# Side-chain requirements of a minibinder for an arginine-rich strand of Exosporium protein C

An exposed β-strand lined with arginines presents a binder with a mixed chemical problem. Its backbone needs hydrogen-bond partners, while its long, flexible side chains combine nonpolar stems with charged tips that are costly to remove from water. The site considered here, on Exosporium protein C from Bacillales, places such a strand among leucines and proline-containing loops.

Target sequence: MARKVQIRDYQAVQPRSRTNTGTATAIPRAPRRLRLATIRLTVPSGTTTGRRNTVELLATVGVKGVRNIAQLVFRVLRDNVEIFRTQQGVESTGSEQFYTVALQAIDLNPRAGTHSYTLTVENATANSTAQVVGPINLSGKVIERSTTTTTTTA

Starting minibinder, 65 residues: DPNYEMESRRYRRKSDGKLFLIVFEFKKKKGKWRLSKILAYEDTKDGRKFKGELSKKELKKYIKI

Predicted starting complex, target first:
């Protein structure tokens, strides 16, 4: 019995490659969300028993607290439906203003087809502000796992 | 992309009561955020399914919940 793991698709974007406060973007208050990046990944049609697909997504976002303590909510959406969410509080004073948020989202057994994966951020907290200052990247890969079974008839 | 924002809200279609997630996309033009797209996703037993882009007039056929 052999286990096979294949990368069936890979996409990555890095609209911003470094921290740069000169190009800061305000993070909107919920329920408005800032769209940071979108990639498209194709999940193959698999009809054979033992095939499973997982989409793994990685992202890095640099943010800066500006006023009070902002609670930043990061989401990964498949076709505009949330599959992953995390929250990061960011301070706004002293040397504790800059944060690098790194995340991995795992999407188990999405249906076959081409999907858009979108990374977003919003500020969940009244009376606070924060900015995206970079970097911004999002990558994803479609991982197919299958088991090849040697069947002996006799 | 810093030139794009979005919101999503739960709606019920008036004609048959079916539940939707409606996604509003906004694009920044000349310093102002302007509505760019309205996308409809129906809640089904098999998950959310994209049903198409709506006009502002078509959105009136739904009620926010």
């Amino acid at each position: 019995m052999a286990r096979k793991v294949q990368i069936r698709d890979y996409q990555a974007v890095q609209p911003r490659s470094r921290t740069n406060t000169g190009t800061a973007t305000a993070i909107p208050r919920a329920p408005r969300r800032l769209r940071l990046a979108t990639i498209r990944l194709t999940v193959p049609s698999g009809t054979t028993t033992g095939r499973r697909n997982t989409v793994e997504l990685l992202a890095t976002v640099g943010v800066k607290g500006v006023r009070n303590i902002a609670q930043l909510v990061f989401r990964v959406l498949r076709d505009n439906v949330e599959i992953f969410r995390t929250q990061q509080g960011v301070e706004s004073t002293g040397s504790e203003q800059f944060y690098t948020v790194a995340l991995q989202a795992i999407d188990l057994n999405p249906r076959a087809g081409t999907h858009s994966y979108t990374l977003t951020v919003e500020n969940a907290t009244a009376n606070s502000t924060a900015q995206v200052v970079g970097p911004i990247n999002l990558s994803g890969k479609v991982i197919e796992r299958s088991t090849t079974t040697t069947t002996t008839t006799a | 992309d810093p030139n794009y924002e979005m919101e999503s809200r739960r709606y019920r279609r008036k004609s048959d009561g079916k539940l939707f997630l409606i996604v509003f996309e906004f694009k920044k033009k000349k310093g102002k955020w302007r509505l760019s797209k309205i996308l409809a996703y129906e809640d089904t037993k098999d998950g959310r399914k994209f049903k198409g882009e709506l006009s502002k007039k078509e959105l009136k056929k739904y009620i926010k919940i």

In the starting model, the binder's first strand paired with the target backbone at Arg33 and Arg35, and its other strands reached target Arg32, Arg35 and Asp79 to Val81. Each variant in the series was made from the current lead and ranked against it. All structures and all gains or losses in binding were computed, and none was checked by experiment. In the text below, residues belong to the binder unless assigned to the target.

## The N-terminal loop and the strands facing target Arg32 to Leu36

P2L was predicted to be strongly deleterious in the starting design. Pro2, in the N-terminal loop, had rested against target Thr25, and the leucine variant could not be placed reliably on the target. Proline restricts the backbone, which may have mattered in this particular sequence background.

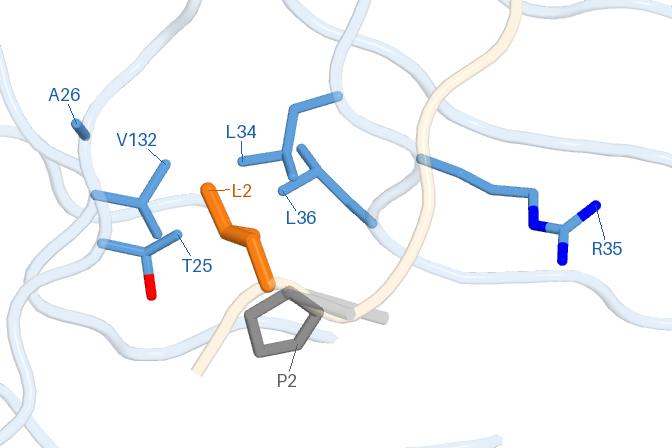
P2L overlaid on the starting pose near target Thr25, Leu34 and Leu36, with the old side chain gray, the new one orange and target residues blue. Only one of the repeated predictions is pictured each time, with dashes for its possible hydrogen bonds; the description keeps to bonds found in a majority of the models.

F26V was far inferior by the score. On the second strand, Phe26 had lain against target Arg32, whereas the variant had no well-defined bound arrangement. An aromatic ring offers arginine a broad, flat surface that the short, branched valine probably could not replace.

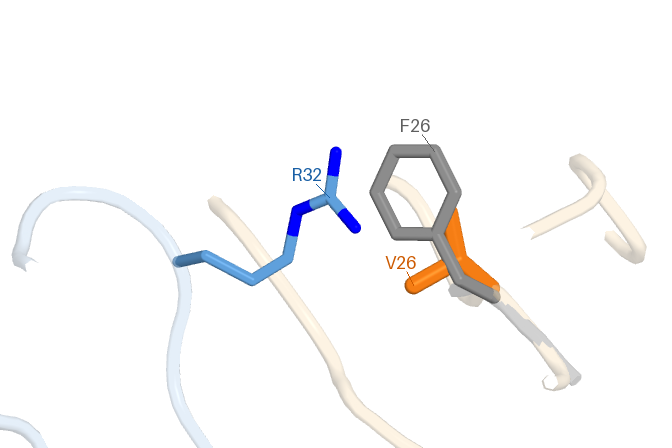
F26V superimposed on the starting pose beside target Arg32.

The double mutant M6Q/F26D was predicted to bind much worse, and its position on the target was uncertain. Met6, on the first strand, had made a backbone hydrogen bond with target Arg33 and touched target Leu77. Both mutations replaced nonpolar contact surfaces with polar groups, and a negative charge at the position facing target Arg32 did not compensate, although the two effects could not be separated.

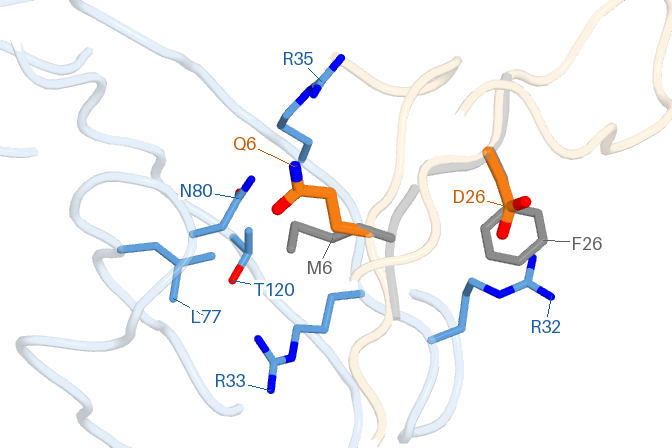
M6Q/F26D overlaid on the starting pose, with target Arg32, Arg33 and Leu77.

M6D alone was also predicted to be highly deleterious. No dependable complex emerged, but aspartate is short, charged and poorly suited to β-strands. It may therefore have compromised both the contact with target Leu77 and the pairing with target Arg33.

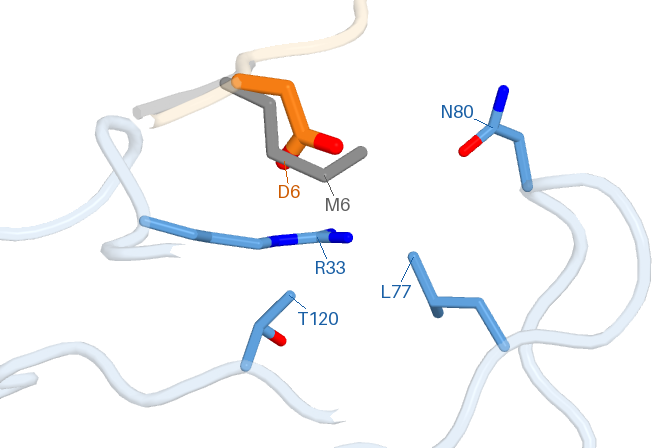
M6D placed on the starting pose near target Arg33, Leu77 and Asn80.

P2L/E5L proved far inferior by the score and gave no convincing bound model. Glu5, on the first strand, had sat against target Pro28 and Arg32 to Leu34, forming a salt bridge with that arginine. Leucine cannot supply the charge pair, but P2L was already damaging in this background, so the cost of E5L remained unknown.

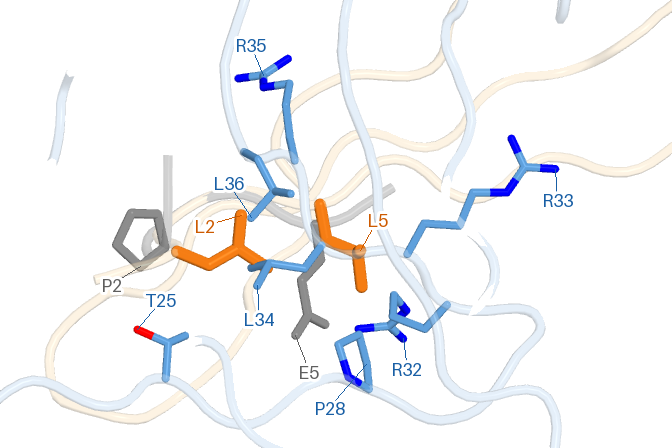
P2L/E5L overlaid on the starting pose, with target Thr25, Pro28, Arg32 and Leu34.

For P2G/Y4R, much worse binding was predicted, with no settled placement. Tyr4 had paired with the backbone of target Arg35 and lain against that residue. Arginine would put like charges side by side, while glycine would loosen the loop and remove the ring that met target Thr25. Either change could have contributed.

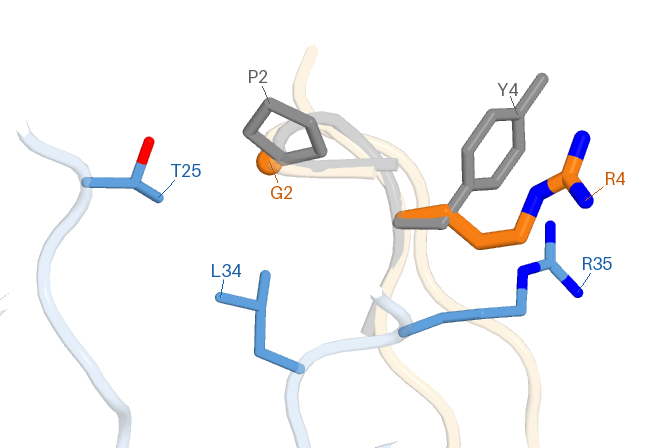
P2G/Y4R superimposed on the starting pose near target Thr25, Leu34 and Arg35.

E5Y/F26E was predicted to be strongly deleterious. The pair effectively exchanged the acidic and aromatic groups that had met target Arg32, and the resulting complex was too uncertain to interpret. This suggested that the placement of these groups mattered as well as their presence.

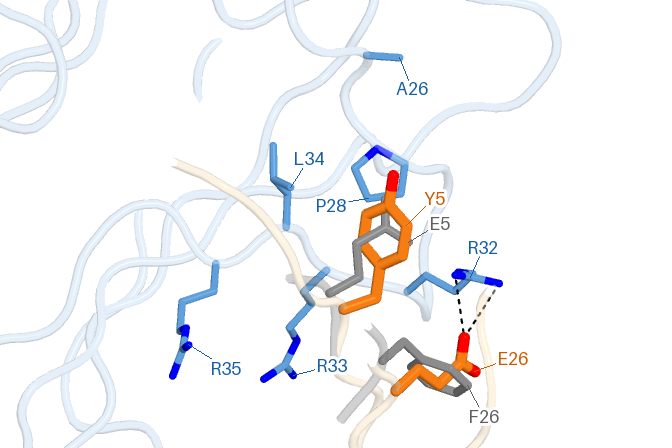
E5Y/F26E with target Pro28, Arg32, Arg33 and Leu34.

D1S was far inferior by the score, leaving the starting design as the current lead. Asp1 had formed backbone hydrogen bonds with target Arg35 and Leu36, and the variant lacked a reliable binding geometry. Serine can make the same backbone bonds, so these contacts did not explain the loss.

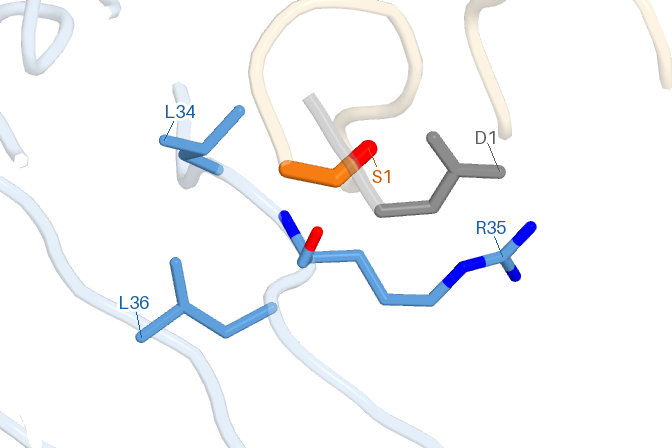
D1S placed on the starting pose beside target Leu34, Arg35 and Leu36.

## The rim near target Arg32 and the first binder strand

W33F was predicted to bind much better and became the current lead. Position 33, on the third strand, only grazed target Arg32 with either ring. New contacts appeared elsewhere, between Pro2 and target Leu34 and between Glu25 and target Arg35, where packing supplemented an existing salt bridge. The smaller ring may thus have acted indirectly, by changing how the binder's sheet settled on the target.

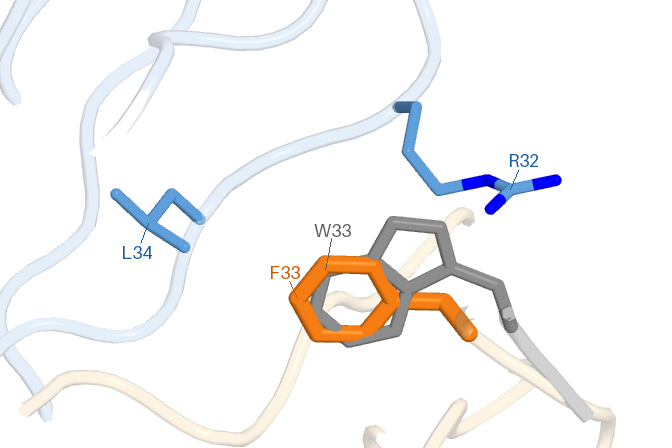
W33F with target Arg32 and Leu34.

At the same position, F33I was predicted to be highly deleterious. Isoleucine likewise made only marginal contact with target Arg32. Although Leu21 now reached target Asn80, Glu25 lost its packing against target Arg35, and Tyr41 lost its hydrogen bond to the backbone of target Asp79. A flat ring of moderate size seemed to support the sheet better than a branched aliphatic group.

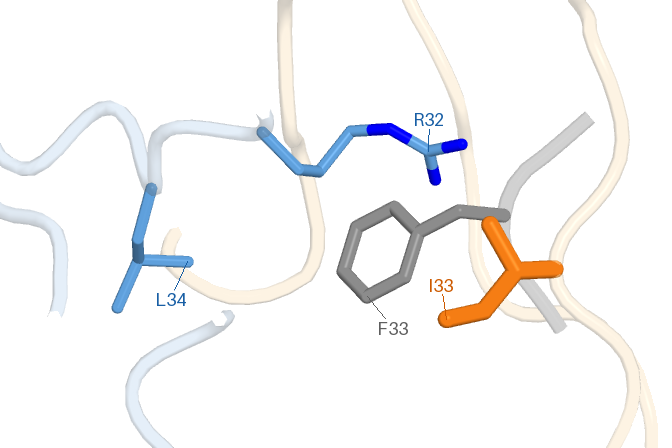
F33I with target Arg32 and Leu34.

D1H/E7N was far inferior by the score and yielded no trustworthy complex. In the current lead, Asp1 formed a salt bridge with target Arg16, while Glu7 lay against target Pro31 and formed a salt bridge with target Arg32. Removing both acids plausibly reduced charge complementarity with this basic surface.

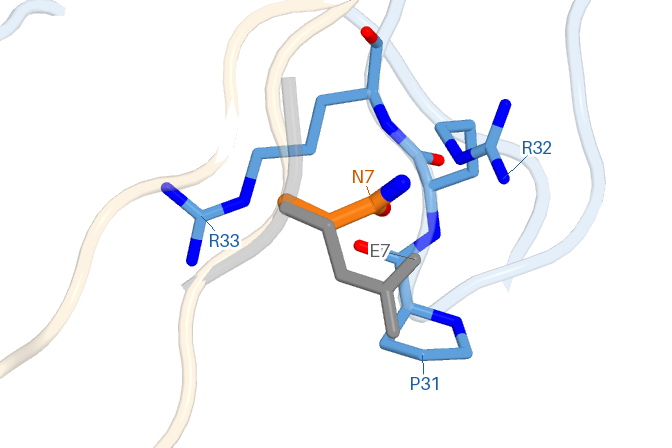
The E7N mutation overlaid on the lead's pose near target Pro31, Arg32 and Arg33.

Much worse binding was predicted for P2Y/M6T, whose orientation remained unresolved. Pro2 had contacted target Thr25, Leu34 and Ile136, and Met6 had contacted target Arg33 and Leu77. Tyrosine may have fitted the first patch poorly, or threonine may have been too short for the second.

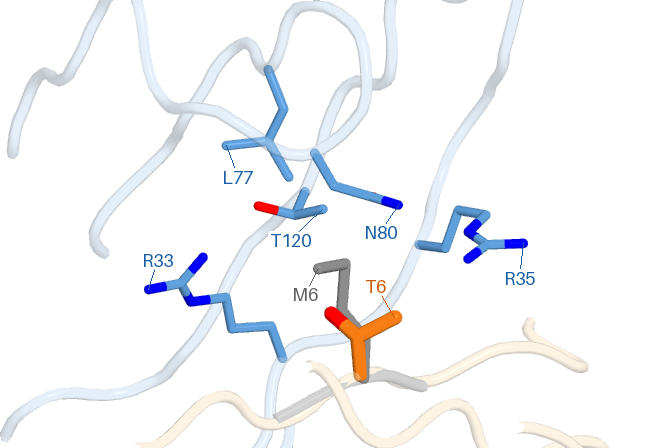
The M6T mutation superimposed on the lead's pose, with target Arg33, Arg35 and Leu77.

R9E was predicted to be strongly deleterious. Arg9, on the first strand, had no persistent target contact, and the variant could not be positioned with confidence, so the contacts offered no explanation. Adding negative charge was evidently not a general route to better predicted binding at this arginine-rich site.

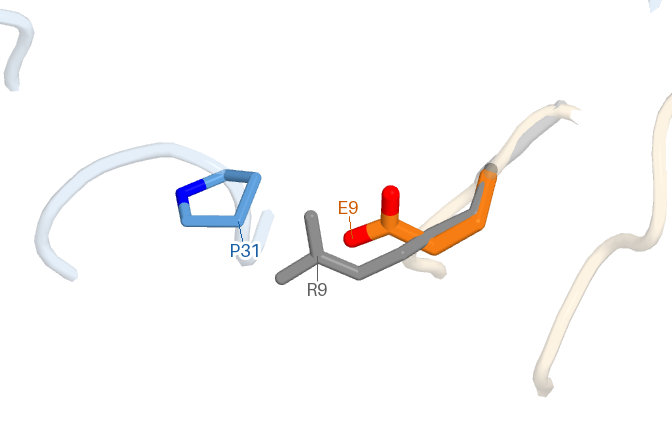
R9E placed on the lead's pose near target Pro31.

## Target Arg35 and the Asp79 to Val81 segment

Y4S/R48F was superior by the score and was carried forward with W33F. Ser4 preserved the backbone hydrogen bond and packing with target Arg35. On the fourth strand, Phe48 met target Val81 as arginine had, presumably giving it a more suitable nonpolar partner. Asp1 regained its backbone bonds to target Arg35 and Leu36, and Met6 reached target Arg35, while Pro2 lost contact with target Leu34. Neither mutation was tested alone, so the gain belonged to the pair.

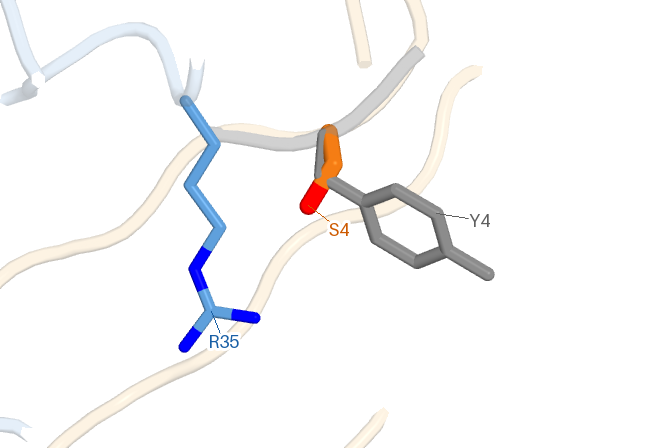
The Y4S mutation beside target Arg35.

F33E/Y41Q was predicted to bind far worse, and no clear binding mode was found. Tyr41, on the third strand, had rested on target Asp79 and Asn80 and hydrogen-bonded to the latter. Glutamine can form hydrogen bonds but lacks the ring's surface, and glutamate introduced charge at the already sensitive position 33. Losing either aromatic group might account for the result.

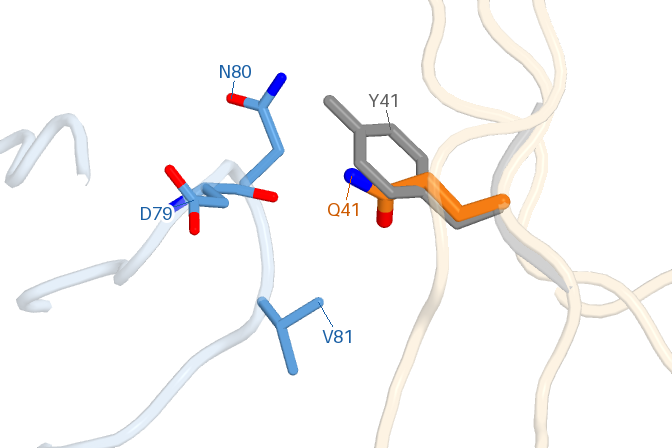
The Y41Q mutation overlaid on the lead's pose, with target Asp79, Asn80 and Val81.

## The patch around target Leu34 and the paired strands

D1Q/P2L was predicted to be beneficial and became the current lead. Gln1 kept no lasting target contact, giving up the backbone bonds of Asp1. Whereas Pro2 had touched only target Thr25, Leu2 also reached target Arg16, Leu34, Leu36 and Ile136, a largely hydrophobic patch suited to leucine. P2L had been strongly unfavorable in the starting design, so its effect depended on context. Releasing residue 1 may have let leucine settle into the patch, but the mutations already carried forward could also have been responsible.

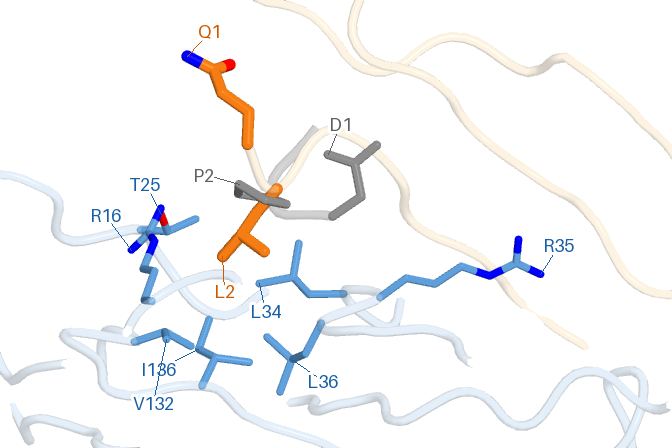
D1Q/P2L with target Arg16, Thr25, Leu34, Leu36 and Ile136.

M6D, repeated in this background, was again far inferior by the score and produced no credible complex. Met6 now lay against target Arg33, Arg35 and Leu77 while retaining its backbone bond. The recurring loss supported the inference that this position needed a long nonpolar side chain, despite the positive charges nearby.

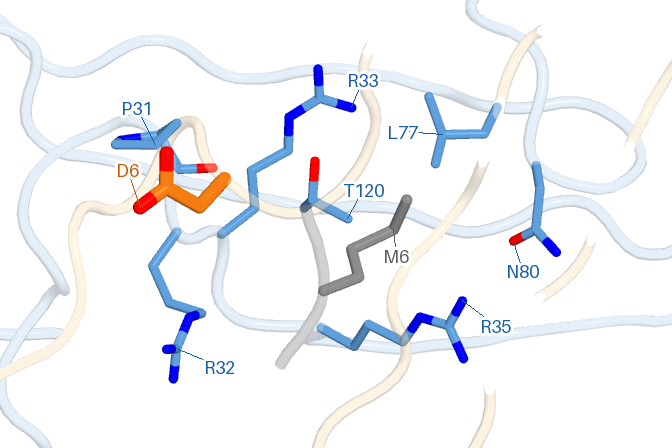
M6D superimposed on the lead's pose among target Arg33, Arg35 and Leu77.

E7N/F48H was predicted to bind worse. Asn7 still touched target Pro31 but lost both the packing and the salt bridge with target Arg32. His48 stayed against target Val81, though with a more polar ring, and Ser4 gained a hydrogen bond to target Arg35. The missing charge pair was a plausible cause, but its effect was not isolated.

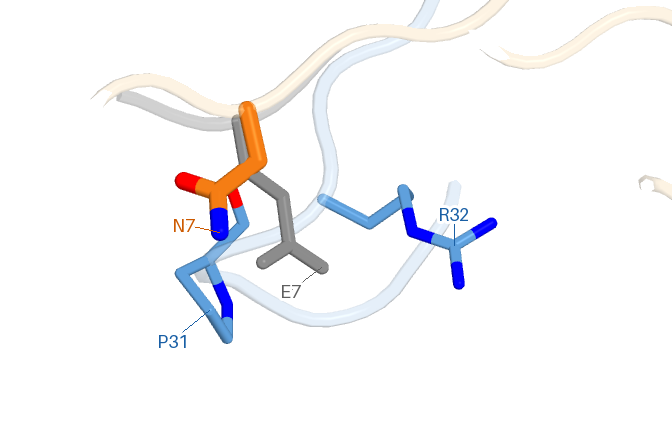
The E7N mutation with target Pro31 and Arg32.

E5W was predicted to be strongly deleterious. Tryptophan maintained contact with target Pro28, Arg32, Arg33 and Leu34 but could not form the salt bridge to target Arg32. Added contacts of Leu2 with target Val132 and of Tyr41 with target Asp79 did not offset the change. This single mutation suggested that charge mattered at position 5, although the bulk of the indole may also have been costly.

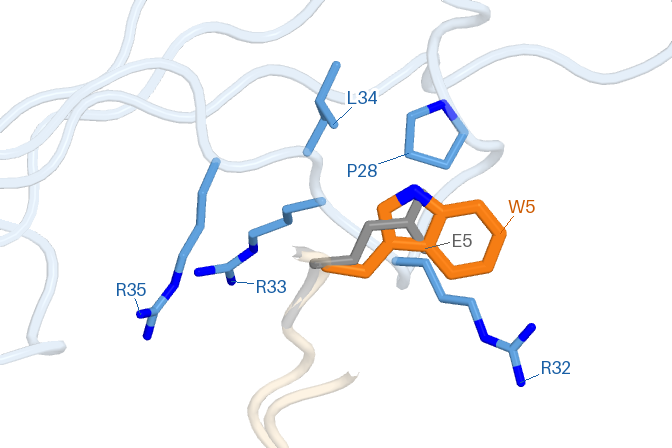
E5W with target Pro28, Arg32, Arg33 and Leu34.

## The assembled interface

The highest-ranked design was D1Q/P2L/Y4S/W33F/R48F. It was predicted to bind much better than the starting design, and its interface was modelled with confidence.

Final sequence: QLNSEMESRRYRRKSDGKLFLIVFEFKKKKGKFRLSKILAYEDTKDGFKFKGELSKKELKKYIKI

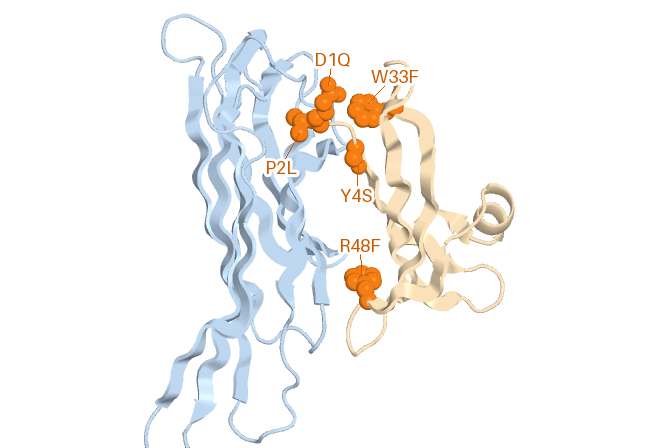
The whole final complex, with the target pale blue, the binder pale orange and side chains that differ from the start shown as orange spheres.

The predictions favored a strand paired through positions 4 and 6 with the backbone of target Arg35 and Arg33. Serine sufficed at position 4 alongside Phe48, whereas position 6 favored the long, nonpolar methionine that reached target Leu77. Target Arg32 was best served by the acids Glu5 and Glu7 together with the ring of Phe26. Glu25 paired with target Arg35, Ser8 hydrogen-bonded to target Arg33, and Val23 touched target Asn80, although these positions were never varied.

Around this core, the preferred design placed Tyr41 on target Asn80, Phe48 on target Val81 and phenylalanine at the peripheral position 33. Leucine at position 2 covered target Leu34, Leu36 and Ile136, but was favored only together with Gln1 in the later background. The predictions argued against short or polar replacements for Met6, against removing the acids or the ring around target Arg32, and against nonaromatic residues at position 33. They also disfavored adding negative charge indiscriminately, preferring acids where they could form specific salt bridges and nonpolar side chains where the target offered a surface for packing.